Biochemist: The target is UPF0319 protein AKJ31_11590 from Vibrio hepatarius, possibly just one domain of it, and the binder is an antibody Fv.

Target: MNMKISSLALATLCLSGNALAQVTVAVPDTIEVLVANGETPKLEGSLFDAHKSLVLPDGENQILFRYKPYFSQGNDRIIVESQAVLAKFDASETKLEFQLPEYRNEKQARQKLDKEQWRLLDDKGATVKLKQDLLLKDGMQVGRNYKQEVLEYNRRGGVASVYEPTSQAMRNAAATQGDTTPEEMLHFWYEKADKATKERFKQFVLESK

Starting design: VH: QVQLQESGPGLVAPSQSLSITCTVSGFSLTDYEVNWVRQPPGKGLEWLGMITYTGTKVYNSALKSRLSISKDNSKSQVFLKMNSLHTDDTARYYCARVALPDEWYWGQGTTVTVSS VL: DIVLTQSPASLSASVGETVTITCRASGNVDDLLAWYQQKQGKSPQLLVYYADNLEDGVPSRFSGSGSGTQYSLKINSLQPDDFGSYYCQHSIIGYTFGGGTKLEIK

Here is the predicted structure of the unmutated complex.
Amino acid sequence: MNMKISSLALATLCLSGNALAQVTVAVPDTIEVLVANGETPKLEGSLFDAHKSLVLPDGENQILFRYKPYFSQGNDRIIVESQAVLAKFDASETKLEFQLPEYRNEKQARQKLDKEQWRLLDDKGATVKLKQDLLLKDGMQVGRNYKQEVLEYNRRGGVASVYEPTSQAMRNAAATQGDTTPEEMLHFWYEKADKATKERFKQFVLESK
Amino acid sequence: QVQLQESGPGLVAPSQSLSITCTVSGFSLTDYEVNWVRQPPGKGLEWLGMITYTGTKVYNSALKSRLSISKDNSKSQVFLKMNSLHTDDTARYYCARVALPDEWYWGQGTTVTVSS
Amino acid sequence: DIVLTQSPASLSASVGETVTITCRASGNVDDLLAWYQQKQGKSPQLLVYYADNLEDGVPSRFSGSGSGTQYSLKINSLQPDDFGSYYCQHSIIGYTFGGGTKLEIK
Repeated sequence: MNMKISSLALATLCLSGNALAQVTVAVPDTIEVLVANGETPKLEGSLFDAHKSLVLPDGENQILFRYKPYFSQGNDRIIVESQAVLAKFDASETKLEFQLPEYRNEKQARQKLDKEQWRLLDDKGATVKLKQDLLLKDGMQVGRNYKQEVLEYNRRGGVASVYEPTSQAMRNAAATQGDTTPEEMLHFWYEKADKATKERFKQFVLESK
Repeated sequence: QVQLQESGPGLVAPSQSLSITCTVSGFSLTDYEVNWVRQPPGKGLEWLGMITYTGTKVYNSALKSRLSISKDNSKSQVFLKMNSLHTDDTARYYCARVALPDEWYWGQGTTVTVSS
Repeated sequence: DIVLTQSPASLSASVGETVTITCRASGNVDDLLAWYQQKQGKSPQLLVYYADNLEDGVPSRFSGSGSGTQYSLKINSLQPDDFGSYYCQHSIIGYTFGGGTKLEIK
């Protein structure tokens, strides 16, 4: 029932987008997507597919993921996990796929995994321009709330930040008053922004003519 | 462990078509892309194109009208076809896979001579 | 397409000399630039990746530098094994190689 939960952002209200108003990411089995645009990701495909598909809207997207290469050691499989990687990119009407670094063994992976570059390629083979950061947490790793951590990251304004998903606030503003003025919306969001975001916005305003 | 091997015709007449097969082992074509590169005698390397693990095909724009790349994942084979051969297409042809950051696993290459 | 122009096309140098090879891109390649060495009859071997990172096992007398559209490979104290051909390569869309630089013993 809730519009924000349905992920009908698929194209229903993508500003009259048609069937071409989406981005799909081919997700290999070594990638675990943790958050997509502030929500739990919905991957499409069967359990037995070589890769699953993550559907995103056109435009700016943010995903949080781990790269989890694995290595054979006798009869066992050893998995090495990256830190949680946050990526922001802009793409429209395309398929994206990962290009991932490889390691000879577990030791090399543990030394290099969080230091090496990965890429996204579009359906023309071009490297997608993106901003990325590591989403680090001191202490206990079990029970992390990745959605909350991404929300807090965005409020701090890191390099891979998007502005806070505003679906509830924007829907509330729209539902309360259909003709909320731009000035009212600017005040509303400014008051909700954290200190770092306010400082960046002030600079934007000073530089505007 | 990662191996690529090209198999091609050797000698081909001008205006005919070239077909080369790349057989891979040590990795799956559902996980990695394969690239085609050629090197004319005494000249530099020229990237021809690639097929990605999802099947996306990307070609060198100067050659796109004459190239076709395809694969058979179950047979671990990648195919290069080039139409309308010229003598300038004489080269050693390689299939290769990139491992980031920019390391290449090369096949041994196969020499193709285009001559009447 | 972003074209790579290497200079010089060929170079003669003596053992012990220091040489520099340049690679100019027709557009910004965002440090997605690598350097390779190719010995006659052999496949290219990676020397430098991401403009200035030395591949494991490559002697420290090799170094890469540059950004944007201008990149260089420097080889200090040339050794006999360093003679061969050198290529730059970018990976902005697919791959593109430079025309090569042939390094010959004087």

Where is the site?

Structural biologist: It spans strands carrying target K95, E97, Q99 and R119, and loops including H51, E102 and D123 to T127. All the complexes are modeled, so structures and outcomes alike are predictions rather than measurements. Numbering runs sequentially along each chain, and binder residues are marked VH or VL.

Biochemist: What does VL S91Q do?

Structural biologist: Predicted affinity falls sharply. The serine hydrogen-bonds to target R119 and, through its backbone, to T127. Glutamine may be too long for that space, but its contacts are uncertain because the binder cannot be placed reliably.

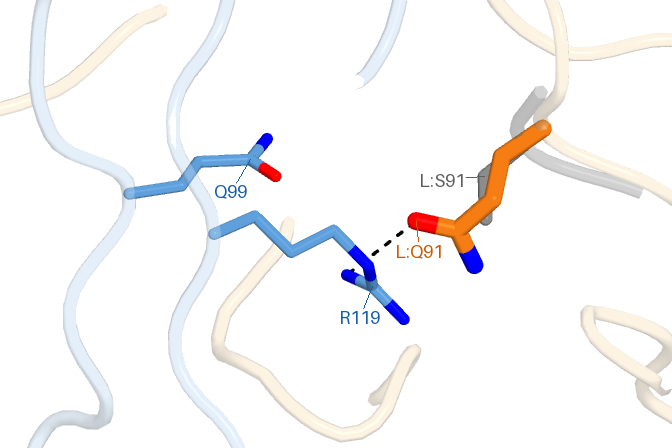
VL S91Q near target Q99 and R119, with the old side chain gray, the new one orange and target residues blue. The close-ups each come from a single predicted structure, whose polar contacts are dashed; the text counts only contacts that most of the models share.

Biochemist: And VL G94S with VL Y95Q?

Structural biologist: The pair is predicted to be very harmful. VL G94 makes a backbone-to-backbone hydrogen bond with target G125, and VL Y95 bonds to target Q99. No dependable arrangement emerges afterward. The loop may need glycine's flexibility, tyrosine's bulk or both.

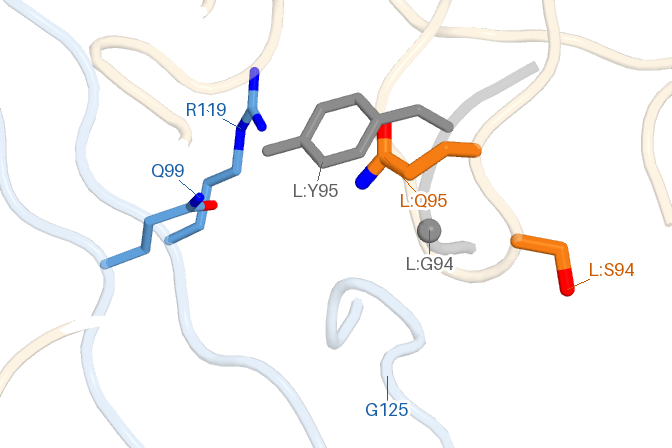
VL G94S and Y95Q, overlaid on the earlier pose, near target Q99, R119 and G125.

Biochemist: What about VL S91P?

Structural biologist: It is predicted to destabilize the complex greatly, leaving the binding geometry unresolved. Proline has no hydroxyl for target R119 and constrains the backbone. Taken with glutamine, this suggests the position suits a small polar side chain.

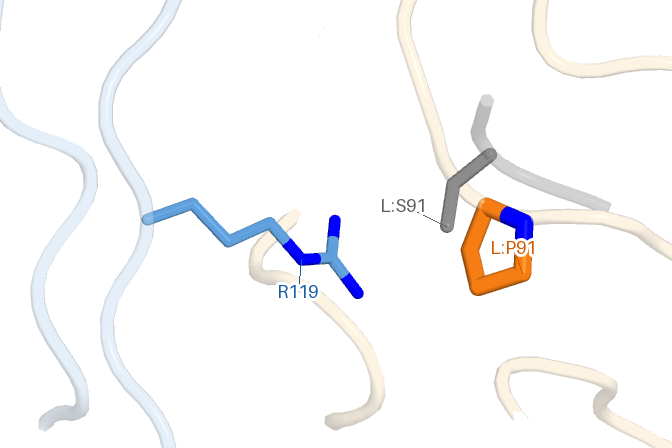
VL S91P, overlaid on the earlier pose, beside target R119.

Biochemist: How does VH T54D with VH A99R fare?

Structural biologist: Predicted affinity falls steeply. VH T54 hydrogen-bonds to target K95 and E97, while VH A99 only grazes target E102. The new contacts are unclear. Aspartate might repel E97, though the bulky arginine could also be responsible.

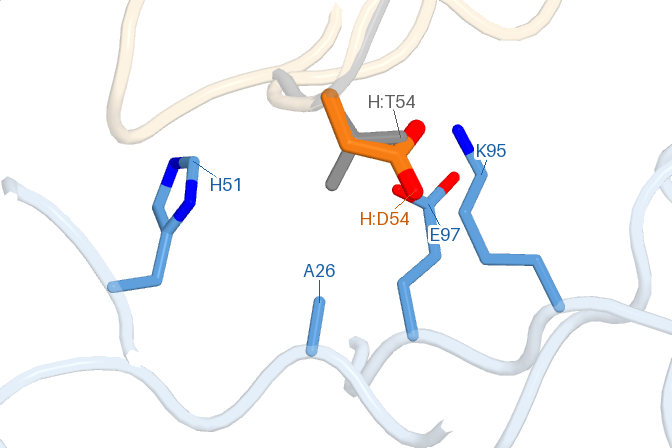
VH T54D, overlaid on the earlier pose, near target H51, K95 and E97.

Biochemist: What happens with VL I93A?

Structural biologist: This mutation is predicted to be helpful and enters the working design. Alanine rests against target A126 just as isoleucine does, and the VH T30 backbone loses its bond to target H51. A small side chain seems sufficient, but the contacts don't explain the gain.

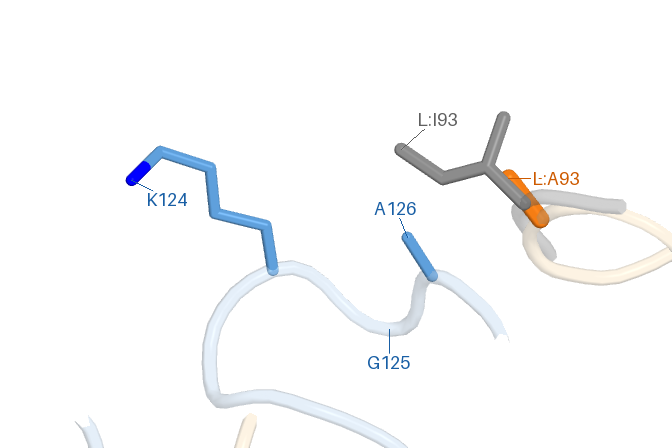
VL I93A beside target K124, G125 and A126.

Biochemist: Suppose VH T52Y, A99Y and L100D come together?

Structural biologist: They are predicted to destabilize the complex severely. Beforehand, VH T52 bonds to target E97, VH A99 touches target E102, and VH L100 nestles among target Q99, L100, P101, W118 and R119. The variant has no trustworthy placement. Burying a charge in the leucine's place could be costly, as could fitting in two tyrosines.

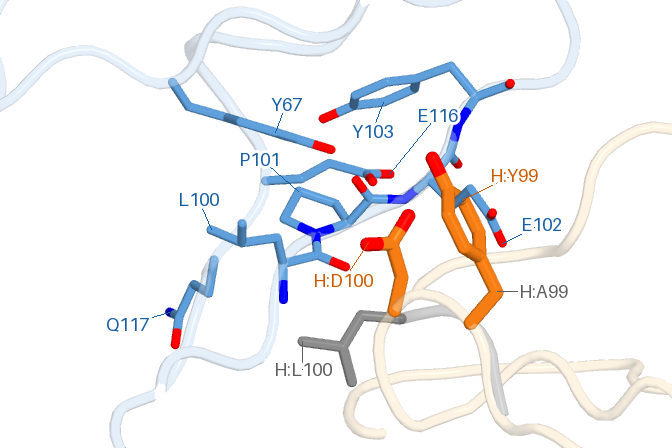
VH L100D and A99Y, overlaid on the earlier pose, near target L100, P101 and E102.

Biochemist: And the design with VH Y53H, T54H and L100D?

Structural biologist: It is predicted to be very harmful too. VH Y53 normally lies against target A26, H51 and E97, bonding to the backbones of A26 and F98. That tyrosine, the neighboring threonine and the leucine all go, and the model settles on no clear fit. Aspartate is again a suspect, though never tested alone.

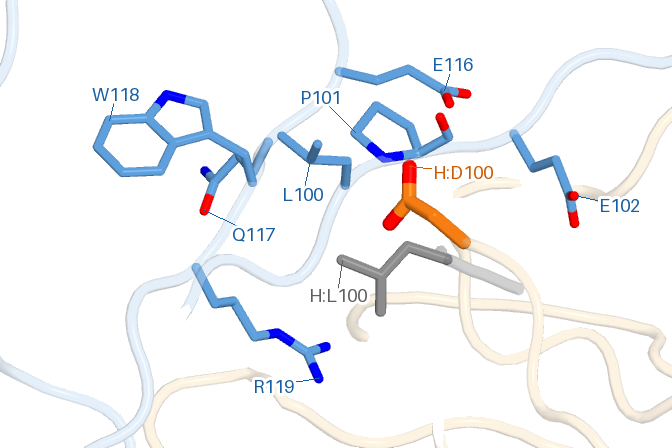
VH L100D, overlaid on the earlier pose, near target P101, W118 and R119.

Biochemist: What about VH T54W and L100I with VL Y95T?

Structural biologist: There is a large fall in predicted affinity, and the new contacts cannot be assigned. Tryptophan lacks the hydroxyl that engages target K95 and E97, isoleucine branches differently from leucine, and threonine may not fill the tyrosine's space by target Q99. Any of these could matter.

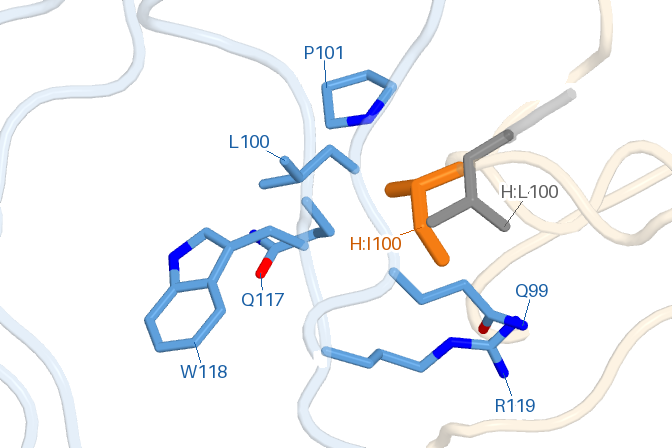
VH L100I among target Q99, L100, P101, W118 and R119.

Biochemist: How does VH T52S do?

Structural biologist: It is predicted to be harmless, without a gain, so threonine stays. Serine keeps the hydrogen bond to target E97 but gives up the packing, suggesting that the hydroxyl matters more than the methyl.

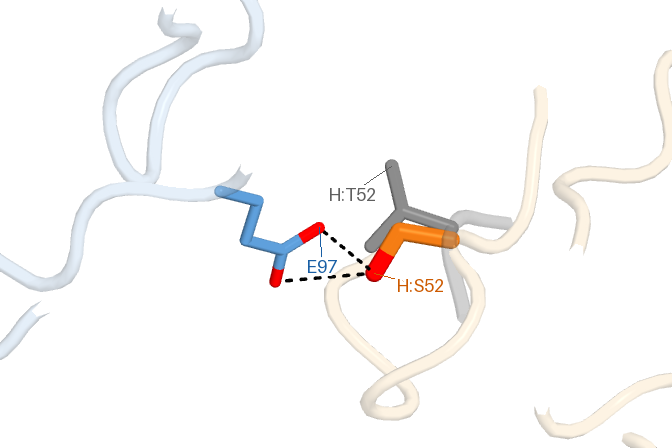
VH T52S beside target E97.

Biochemist: And VH T56N?

Structural biologist: Predicted affinity holds about level. A hydrogen bond to target K95 is exchanged for one to the backbone of D123, which both side chains touch, and VH T30 regains its bond to target H51. It looks like an even trade and isn't carried forward.

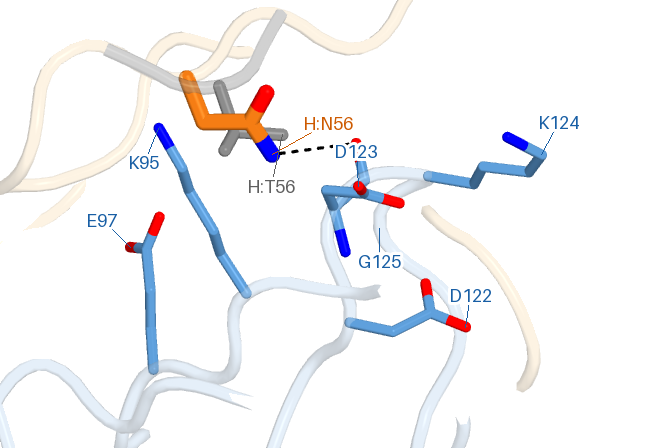
VH T56N near target K95, E97 and D123.

Biochemist: What does VH Y53W do?

Structural biologist: The complex is predicted to be about as stable as before. Tryptophan adds contact with target P28 and keeps the F98 backbone bond, but loses the bond to A26. VH T30 also parts from target A50. These changes may cancel, and the working design keeps tyrosine.

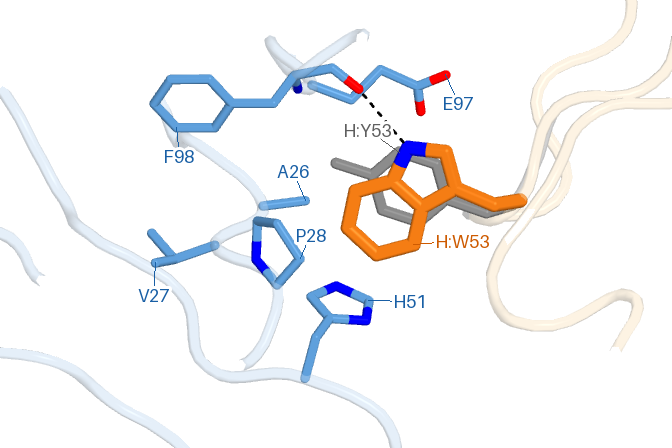
VH Y53W among target A26, P28, H51, E97 and F98.

Biochemist: What about VL I92Y?

Structural biologist: Predicted affinity rises, making this the working design. The backbone pairing with target T127 persists, joined by another backbone hydrogen bond and packing on that residue. The ring may seat the loop more snugly. Elsewhere, VL L32 meets target R119 and VH T30 bonds to target H51, although VH D102 loses its salt bridge to R119.

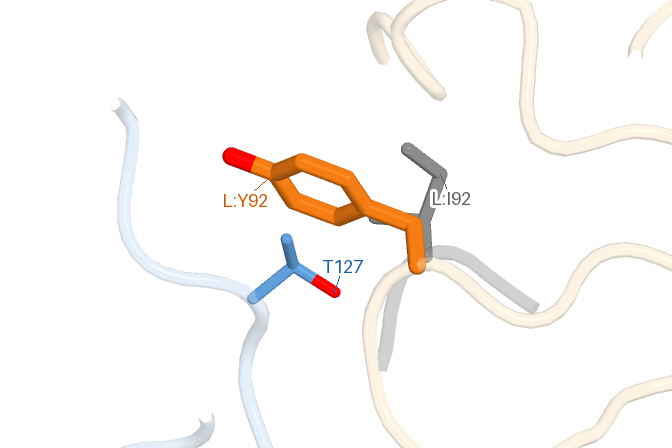
VL I92Y beside target T127.

Biochemist: How do VH D31R, Y53W and A99T fare together?

Structural biologist: They are predicted to stabilize the complex, and all are kept. VH D31 has no steady partner, whereas arginine forms a salt bridge with target D29 and both touches and hydrogen-bonds to target Y70. Tryptophan adds packing against target A26 and P28, and threonine maintains alanine's contact with E102.

VH T54 also gains contact with target H51, VH L100 does so with target W118, and the VH D102 bridge returns. The VH T30 bond to H51 goes, as does the VH R97 bridge to E102. A positive charge plausibly suits this acidic neighborhood, but no single mutation can take the credit.

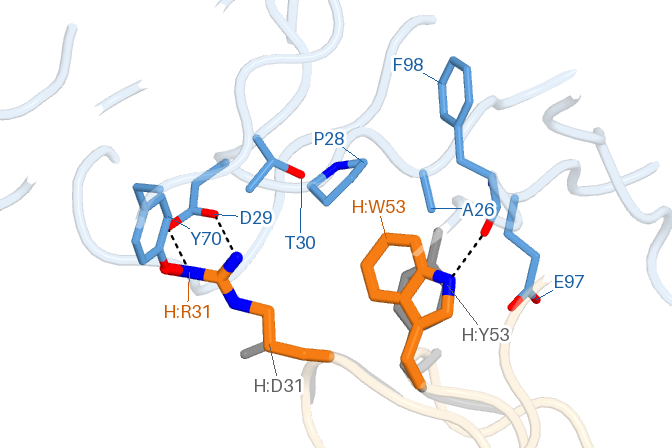
VH Y53W and D31R near target A26, P28, D29, Y70 and F98.

Biochemist: And VH Y32F with VH E33N?

Structural biologist: The pair is predicted to be helpful and joins the working design. Phenylalanine still leans on target E102, without tyrosine's hydrogen bond. Asparagine preserves glutamate's bond to target Q99, while VL Y95 loses its own. Removing a negative charge near target E97 and E102 may help, though the contacts alone don't account for the gain.

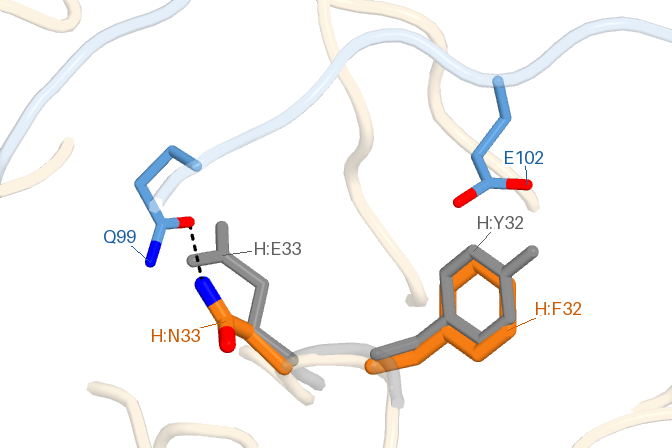
VH Y32F and E33N beside target Q99 and E102.

Biochemist: Which design is best overall?

Structural biologist: That one, with predicted affinity far above the start and a confidently modeled interface. It carries VH D31R, Y32F, E33N, Y53W and A99T, plus VL I92Y and I93A. Here VH R31 pairs with target E102 instead of D29, so its partner is uncertain.

Final design: VH: QVQLQESGPGLVAPSQSLSITCTVSGFSLTRFNVNWVRQPPGKGLEWLGMITWTGTKVYNSALKSRLSISKDNSKSQVFLKMNSLHTDDTARYYCARVTLPDEWYWGQGTTVTVSS VL: DIVLTQSPASLSASVGETVTITCRASGNVDDLLAWYQQKQGKSPQLLVYYADNLEDGVPSRFSGSGSGTQYSLKINSLQPDDFGSYYCQHSYAGYTFGGGTKLEIK

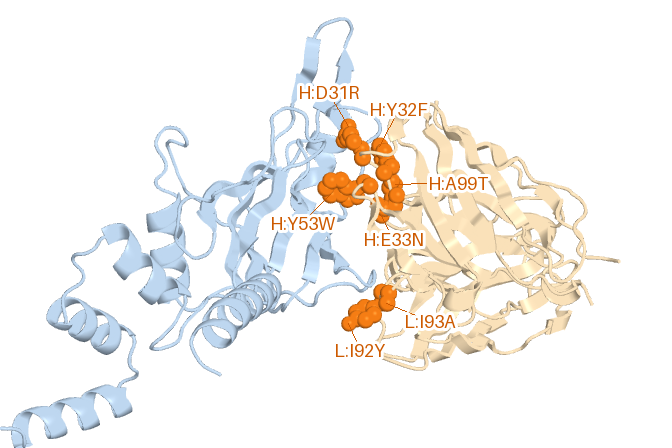
The whole final complex, with the target pale blue, the binder pale orange and side chains that differ from the start as orange spheres.

Biochemist: So what does this target want from a binder?

Structural biologist: The predictions favor small hydroxyl side chains at VH 52 and 54 facing target E97, a large aromatic at VH 53, and leucine at VH 100 against target P101 and W118. Near target Q99 and E102, they favor arginine, phenylalanine and asparagine at VH 31 to 33 over the original acidic stretch. Acidic VH D102 and VL D56 meet target R119 and K112, respectively.

Along target G125 to T127, the favored loop binds largely through its backbone, with tyrosine at VL 92, alanine at VL 93 and glycine at VL 94, while VL S91 holds target R119. The predictions argue against glutamine or proline at VL 91. They also disfavor charge or bulk at VH 54 and replacing VH L100 or VL Y95, though that evidence comes only from combined mutations.